Student: The target is an ACT domain-containing protein from the Bacteroidota/Chlorobiota group: MEKIKELFIVVENKPGSLGELLGHLAKEKINIEAIGLFQDLAKLSVSDIERATKALSAHKYEVETREVLRLELDNKPGTFAVIATRLANAGLNIDYFYGTVGKGQKSAAVIIDVADIDGAMSVLQGIEE

The starting design is a nanobody: EVQLVESGGGLVQPGGSLTLSCAASGFTFSDYAMAWYRQAPGKKRELVAYIDRGGYKAYMKSVKGRFTISRDNAKNSVYLQMNSLRAEDTAVYYCAALKLLLGQVYWGQGTLVTVSS

Here is the predicted structure of the unmutated complex.
């Protein structure tokens, strides 16, 4: 598991706005590893955060980056329930999560937004094994 | 009972400034992300500014450098400082409290901002 930076962007509430943003990343050959969207707020995990930030800033997007926790989890029933239970038992609340699962893959990448990242990493030691 | 009460709206000339305030009650304020949305007549409601529990901020492109969101957890309040106001900023402004994981949004009643000569 690791600390990573996510992109954190307000996207206009009109048709095509998200597609335009994602198109700027595609032109730079930047992969989107995971995306979450809630009421015009986009959270993105990308293959090259620095190039992505530059590309979006050049197109006048207001881009924020922030630290989140990335886990590689077994793609089987109950795996995330164990994560959530361990964090809850330690009093650590999950503010948001998103992720990706490849078809036929044994594992999934999960991005977890938690206020105490270092505490979460300590509580989840060995969970990826 | 959850309540979000906006204040500070009004009539202002282009180039002017306003500060919007939102007082919250009925929930644990520090557990929520806070936001300002706006809705002009005949348009969809849109996110203007967002501030998470840790104080990280995001803004829509058109308000970048003109608007500042802030929160005071001790006063259960969120603020929007609006500078260099333009006619296109005319809208009803809504305070919102968000729990993203739950898809939960609490809304205020709105306060009208009018930017006109």
């Amino acid at each position: 598991m690791e600390k990573i930076k996510e992109l954190f962007i307000v996207v206009e509430n009109k048709p095509g706005s998200l597609g335009e943003l994602l198109g700027h990343l595609a032109k730079e050959k930047i992969n989107i590893e995971a995306i979450g969207l809630f009421q015009d707020l986009a959270k993105l995990s990308v293959s090259d955060i620095e190039r992505a930030t530059k590309a979006l800033s050049a197109h006048k997007y207001e881009v924020e980056t922030r630290e989140v926790l990335r886990l590689e989890l077994d793609n089987k029933p109950g795996t995330f329930a164990v994560i959530a239970t361990r964090l809850a038992n330690a009093g650590l609340n999950i503010d948001y999560f998103y992720g990706t699962v490849g078809k036929g893959q044994k594992s999934a990448a999960v991005i977890i937004d938690v206020a105490d990242i270092d505490g979460a990493m300590s509580v989840l030691q060995g969970i990826e094994e | 009972e959850v309540q979000l009460v906006e204040s500070g709206g009004g009539l202002v000339q282009p180039g002017g400034s306003l500060t919007l305030s939102c007082a919250a009650s009925g929930f644990t304020f520090s557990d929520y992300a806070m936001a300002w949305y706006r809705q002009a007549p005949g348009k969809k409601r849109e996110l203007v500014a967002y501030i998470d529990r840790g104080g990280y901020k995001a803004y829509m492109k058109s308000v970048k450098g003109r608007f500042t969101i802030s929160r005071d957890n001790a006063k259960n309040s969120v603020y929007l400082q609006m500078n260099s106001l333009r006619a296109e900023d005319t809208a009803v402004y809504y305070c919102a409290a968000l729990k993203l994981l739950l898809g939960q949004v609490y809304w205020g009643q709105g306060t009208l901002v009018t930017v006109s000569s």

How does it sit?

Tutor: Mostly against the target's strands. Numbering each chain sequentially, the binder's CDR3 meets target F38 and I94 through F97, while CDR2 covers target F8 and L41 and forms salt bridges with R66 and D95. The framework reaches target V10, N13, D40, K60 and E62. These structures and all the outcomes are computed predictions, untested by experiment.

Student: Binder L101, in CDR3, rests against target I94, Y96 and F97, with a backbone hydrogen bond to D95. Is L101H a gain or a loss for binding?

Tutor: A large predicted loss. No reliable bound arrangement emerges. A polar imidazole probably suits this hydrophobic patch poorly.

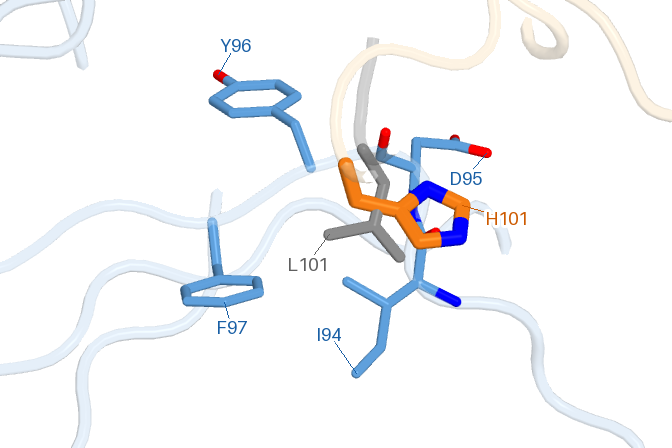
L101H beside target I94, D95, Y96 and F97, with the old side chain gray, the new one orange and target residues blue. These views use one predicted model apiece and draw its polar contacts as dashes; the description keeps to bonds found in a majority of the models.

Student: In which direction does L101W, replacing that same leucine, push binding?

Tutor: Downward, in the prediction, again without a dependable placement. Tryptophan is hydrophobic, so its bulk or shape may be the trouble.

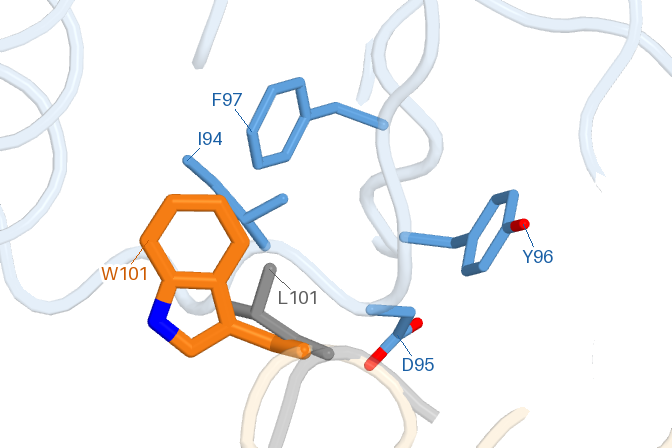
L101W with target I94, D95, Y96 and F97.

Student: Does L101V leave the target bound more firmly than the working design does?

Tutor: No, about as firmly, as modelled. Valine keeps target I94, F97 and the backbone bond to D95, but loses Y96. The site seems to prefer aliphatic side chains to rings. Leucine stays.

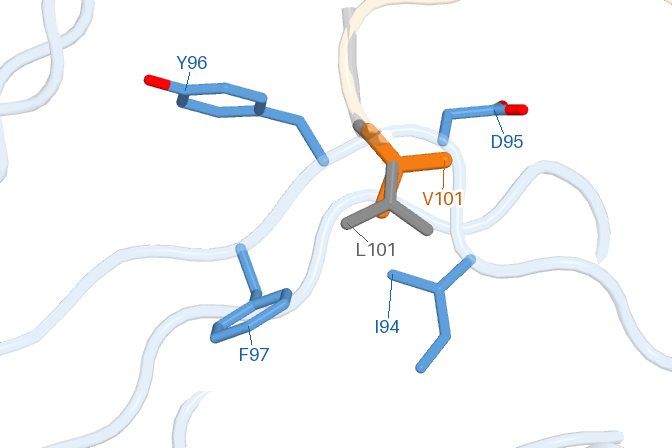
L101V with target I94, D95, Y96 and F97.

Student: Binder D52, in CDR2, makes the salt bridge to target R66. How does D52Y affect the bound state?

Tutor: It is predicted to be greatly destabilised, and the nanobody finds no convincing position. Losing the charge pair and adding a bulky ring could both contribute.

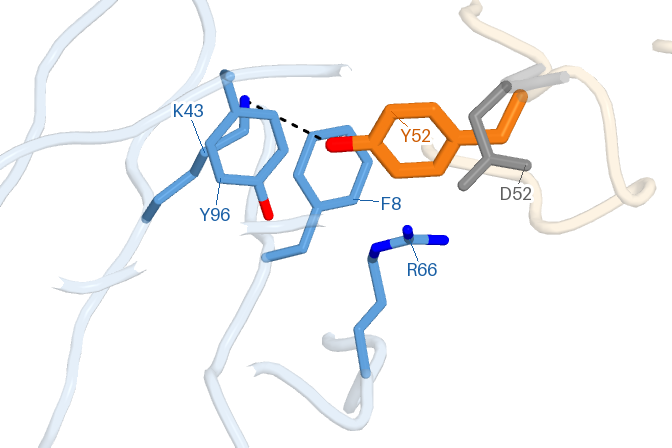
D52Y among target F8, K43, R66 and Y96.

Student: Binder G103, in CDR3, only grazes target F38. Is G103K a gain or a loss?

Tutor: A predicted wash, so glycine stays. Lysine lies against target F38 and binder Y56 picks up target F8, but binder K44, R53 and L101 lose their packing against target N13, D95 and Y96, respectively. These shifts may cancel.

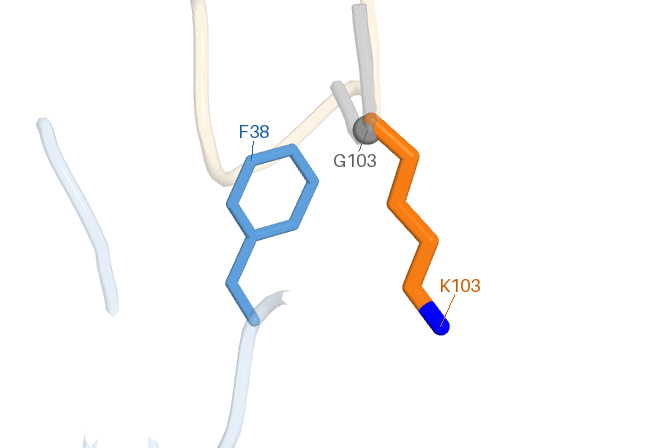
G103K beside target F38.

Student: Its neighbour Q104 also just brushes target F38. Which way does Q104Y push binding?

Tutor: Nowhere much, by the prediction, and it isn't kept. Tyrosine finds no lasting contact. Binder K61 gains a hydrogen bond to the backbone of target H59, while binder K44 and R45 let go of target N13.

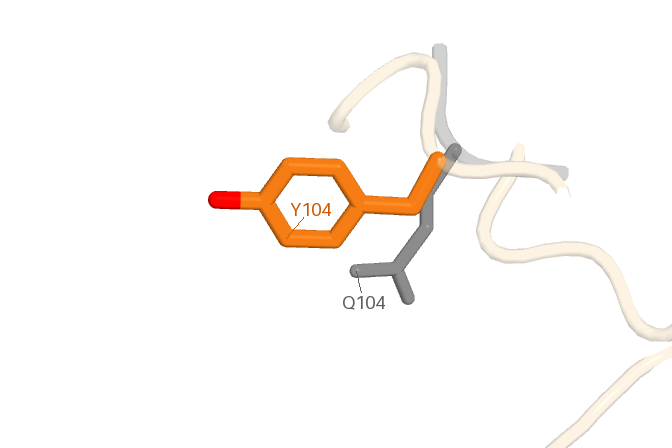
Q104Y, with no target residue near enough to draw.

Student: Binder L100, in CDR3, lies against target F38 and Y96. Does L100M hold the target more firmly?

Tutor: Yes, more firmly in the model, and it enters the working design. Methionine touches the same residues, so the contacts don't explain the gain. Its flexible chain may fit those rings better.

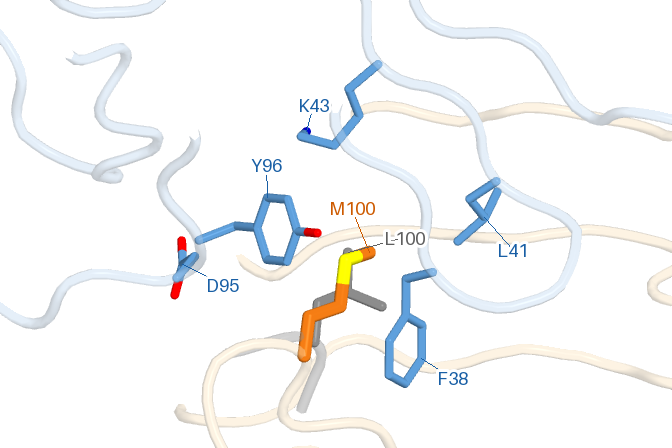
L100M among target F38, L41, K43, D95 and Y96.

Student: Binder Y56, in CDR2, leans on target R66. What is the impact of Y56F on the bound state?

Tutor: It is predicted to be greatly stabilised, and the mutation joins L100M in the working design. Phenylalanine keeps target R66 and adds F8 and E64. Without a hydroxyl that needs water or a bonding partner, the ring can plausibly settle closer to F8 and the carbon stretches of those charged side chains.

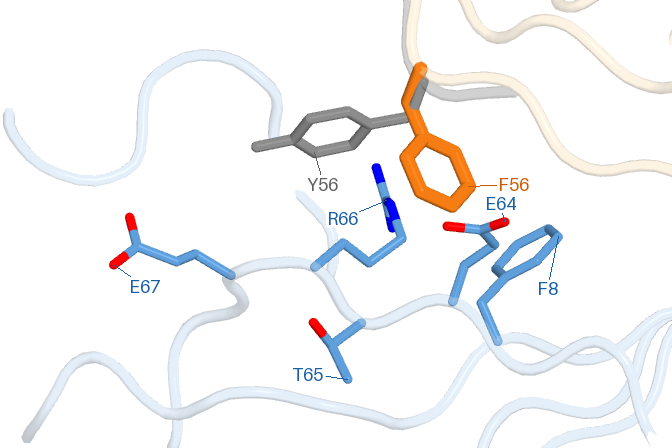
Y56F among target F8, E64, T65, R66 and E67.

Student: Binder A58, also in CDR2, touches target F8. Is the A58S variant a gain or a loss?

Tutor: A predicted loss. Serine still meets target F8, but it probably costs something to pull its hydroxyl out of water and set it against a nonpolar ring.

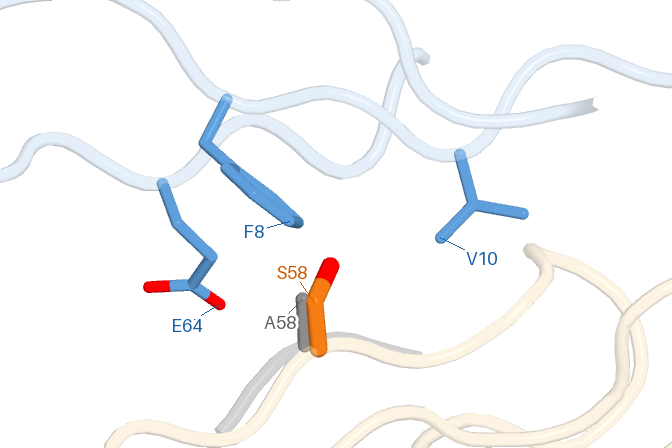
A58S near target F8, V10 and E64.

Student: Binder M100 now contacts target L41 as well as F38 and Y96. In which direction does the reversal, M100L, push binding?

Tutor: Predicted binding stays about put. Leucine keeps target F38 and Y96 but misses L41. Methionine remains, though its earlier advantage doesn't show with binder F56 present and may depend on the surroundings.

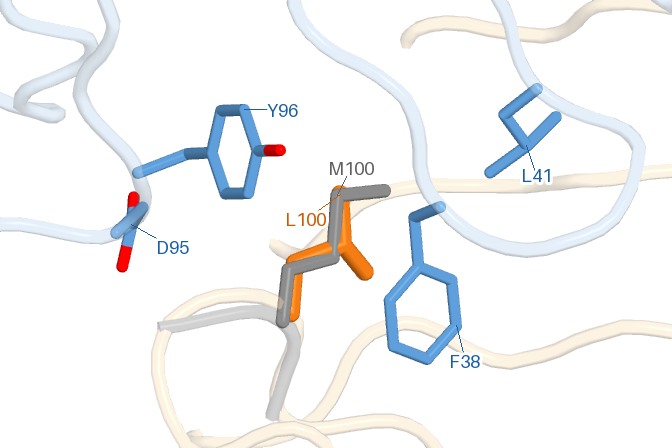
M100L with target F38, L41, D95 and Y96.

Student: Binder Y50, in CDR2, covers target F8 and L41. Does Y50G leave the target more firmly bound?

Tutor: No, far less firmly, the prediction says, with no trustworthy arrangement of the complex. Removing the ring likely leaves a gap over those hydrophobic residues, and glycine may also loosen the backbone.

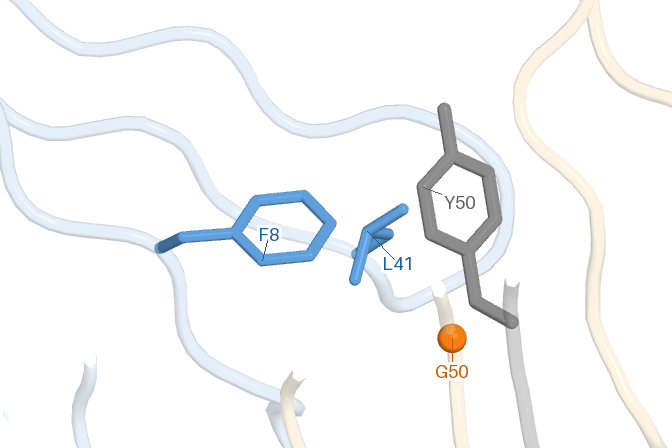
Y50G beside target F8 and L41.

Student: Back at binder G103, on the fringe of target F38, how would you characterise the effect of G103H?

Tutor: The modelled bound state is essentially unaltered, so glycine stays. Histidine also hardly reaches target F38, suggesting there is room here but little to grip.

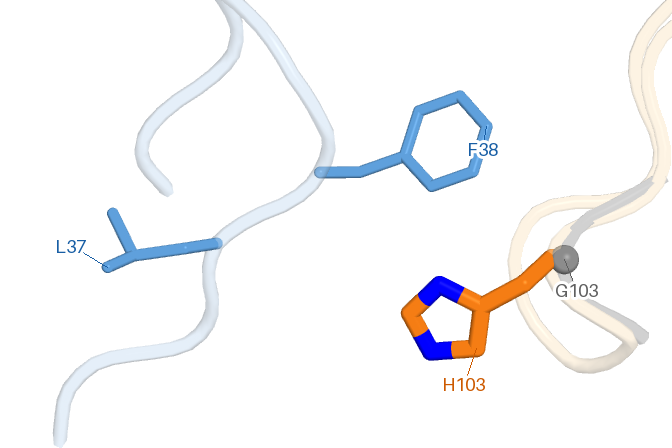
G103H near target L37 and F38.

Student: M100W replaces the methionine against target F38, L41 and Y96. Gain or loss?

Tutor: A computed loss, although tryptophan keeps those partners and adds target F8 and K43. Binder L98 and V105 gain target Q39, and binder Y37 shifts its hydrogen bond with Q39 to that residue's backbone. Meanwhile, binder L47 and L101 lose packing against target D40 and I94, respectively. The large ring seems to disturb the surrounding fit.

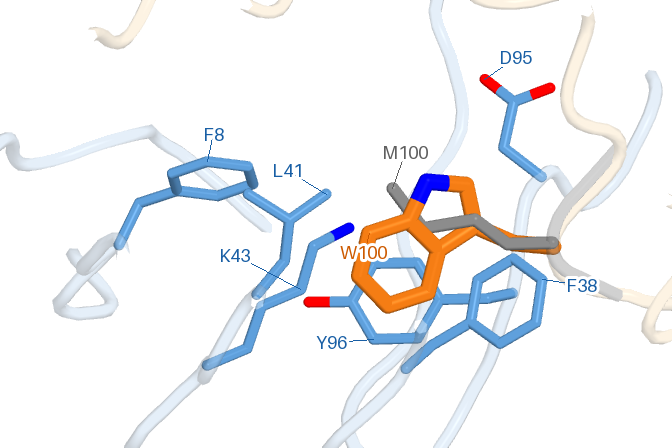
M100W among target F8, F38, L41, K43, D95 and Y96.

Student: Where does Q104L, replacing the glutamine that skims target F38, push binding?

Tutor: Nowhere appreciable, as predicted, and glutamine stays. Like tyrosine, leucine makes no persistent contact, so this position probably contributes little.

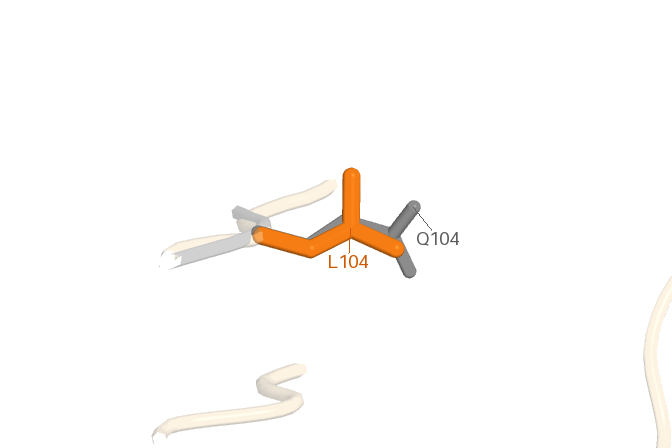
Q104L, with no target residue close enough to show.

Student: Does M100V grip the target more firmly than methionine does at target F38, L41 and Y96?

Tutor: No, less firmly in the model. Valine keeps target F38 and Y96 but loses L41, and binder L98 comes off target F38. Leucine also misses L41 without penalty, so valine's shorter, beta-branched shape is the likelier cause.

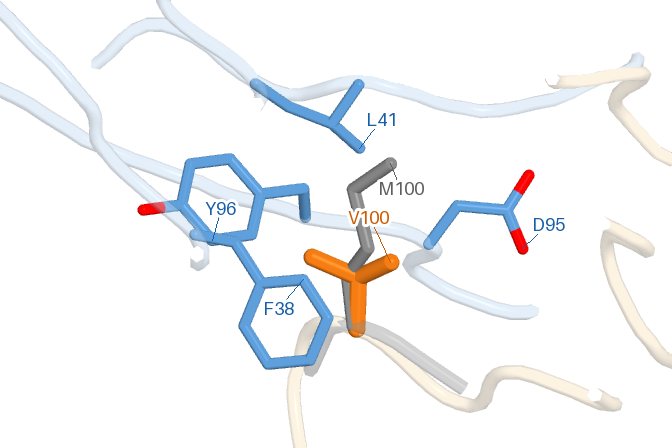
M100V with target F38, L41, D95 and Y96.

Student: Binder Y59, in CDR2, has only glancing contact with target V10 and E62. What does Y59F do to the bound state?

Tutor: It is predicted to be about unchanged, and tyrosine stays. Phenylalanine merely brushes target V10. Unlike at binder position 56, this ring is presumably too peripheral for its hydroxyl to matter.

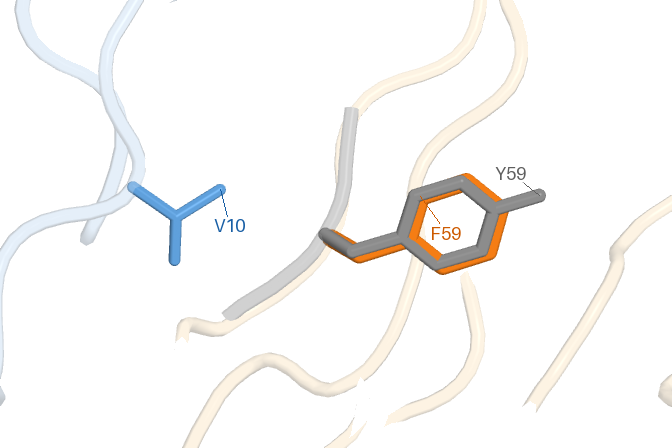
Y59F near target V10.

Student: Which design is best overall?

Tutor: Y56F/L100M, which is predicted to bind far better than the start, with moderate confidence in its interface: EVQLVESGGGLVQPGGSLTLSCAASGFTFSDYAMAWYRQAPGKKRELVAYIDRGGFKAYMKSVKGRFTISRDNAKNSVYLQMNSLRAEDTAVYYCAALKMLLGQVYWGQGTLVTVSS

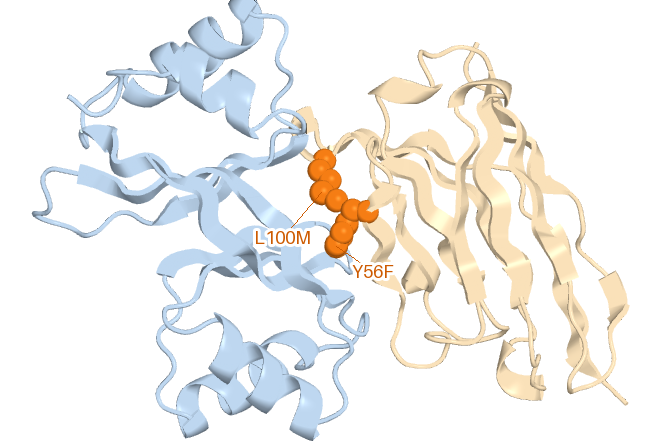
The final complex, with the target pale blue, the binder pale orange and the side chains changed by Y56F/L100M as orange spheres.

Student: What does this target want from a binder?

Tutor: The predictions favor well-fitted, largely nonpolar side chains over its strands. In CDR2, that means Y50 over target F8 and L41, alanine rather than serine at 58, and especially phenylalanine at 56 against target F8, E64 and R66. In CDR3, it means methionine or leucine at 100 against target F38 and Y96, and leucine or valine at 101, backbone-bonded to target D95.

They also favor keeping binder D52 paired with target R66. Binder R53 and K64 form further salt bridges, and L47, L98 and V105 add packing, though no variant tests them. The changes at binder 59, 103 and 104 make little difference. The models argue against stripping the ring from 50, putting tyrosine at 52, using tryptophan or valine at 100, or placing histidine or tryptophan at 101. Fit appears to matter more than touching additional residues.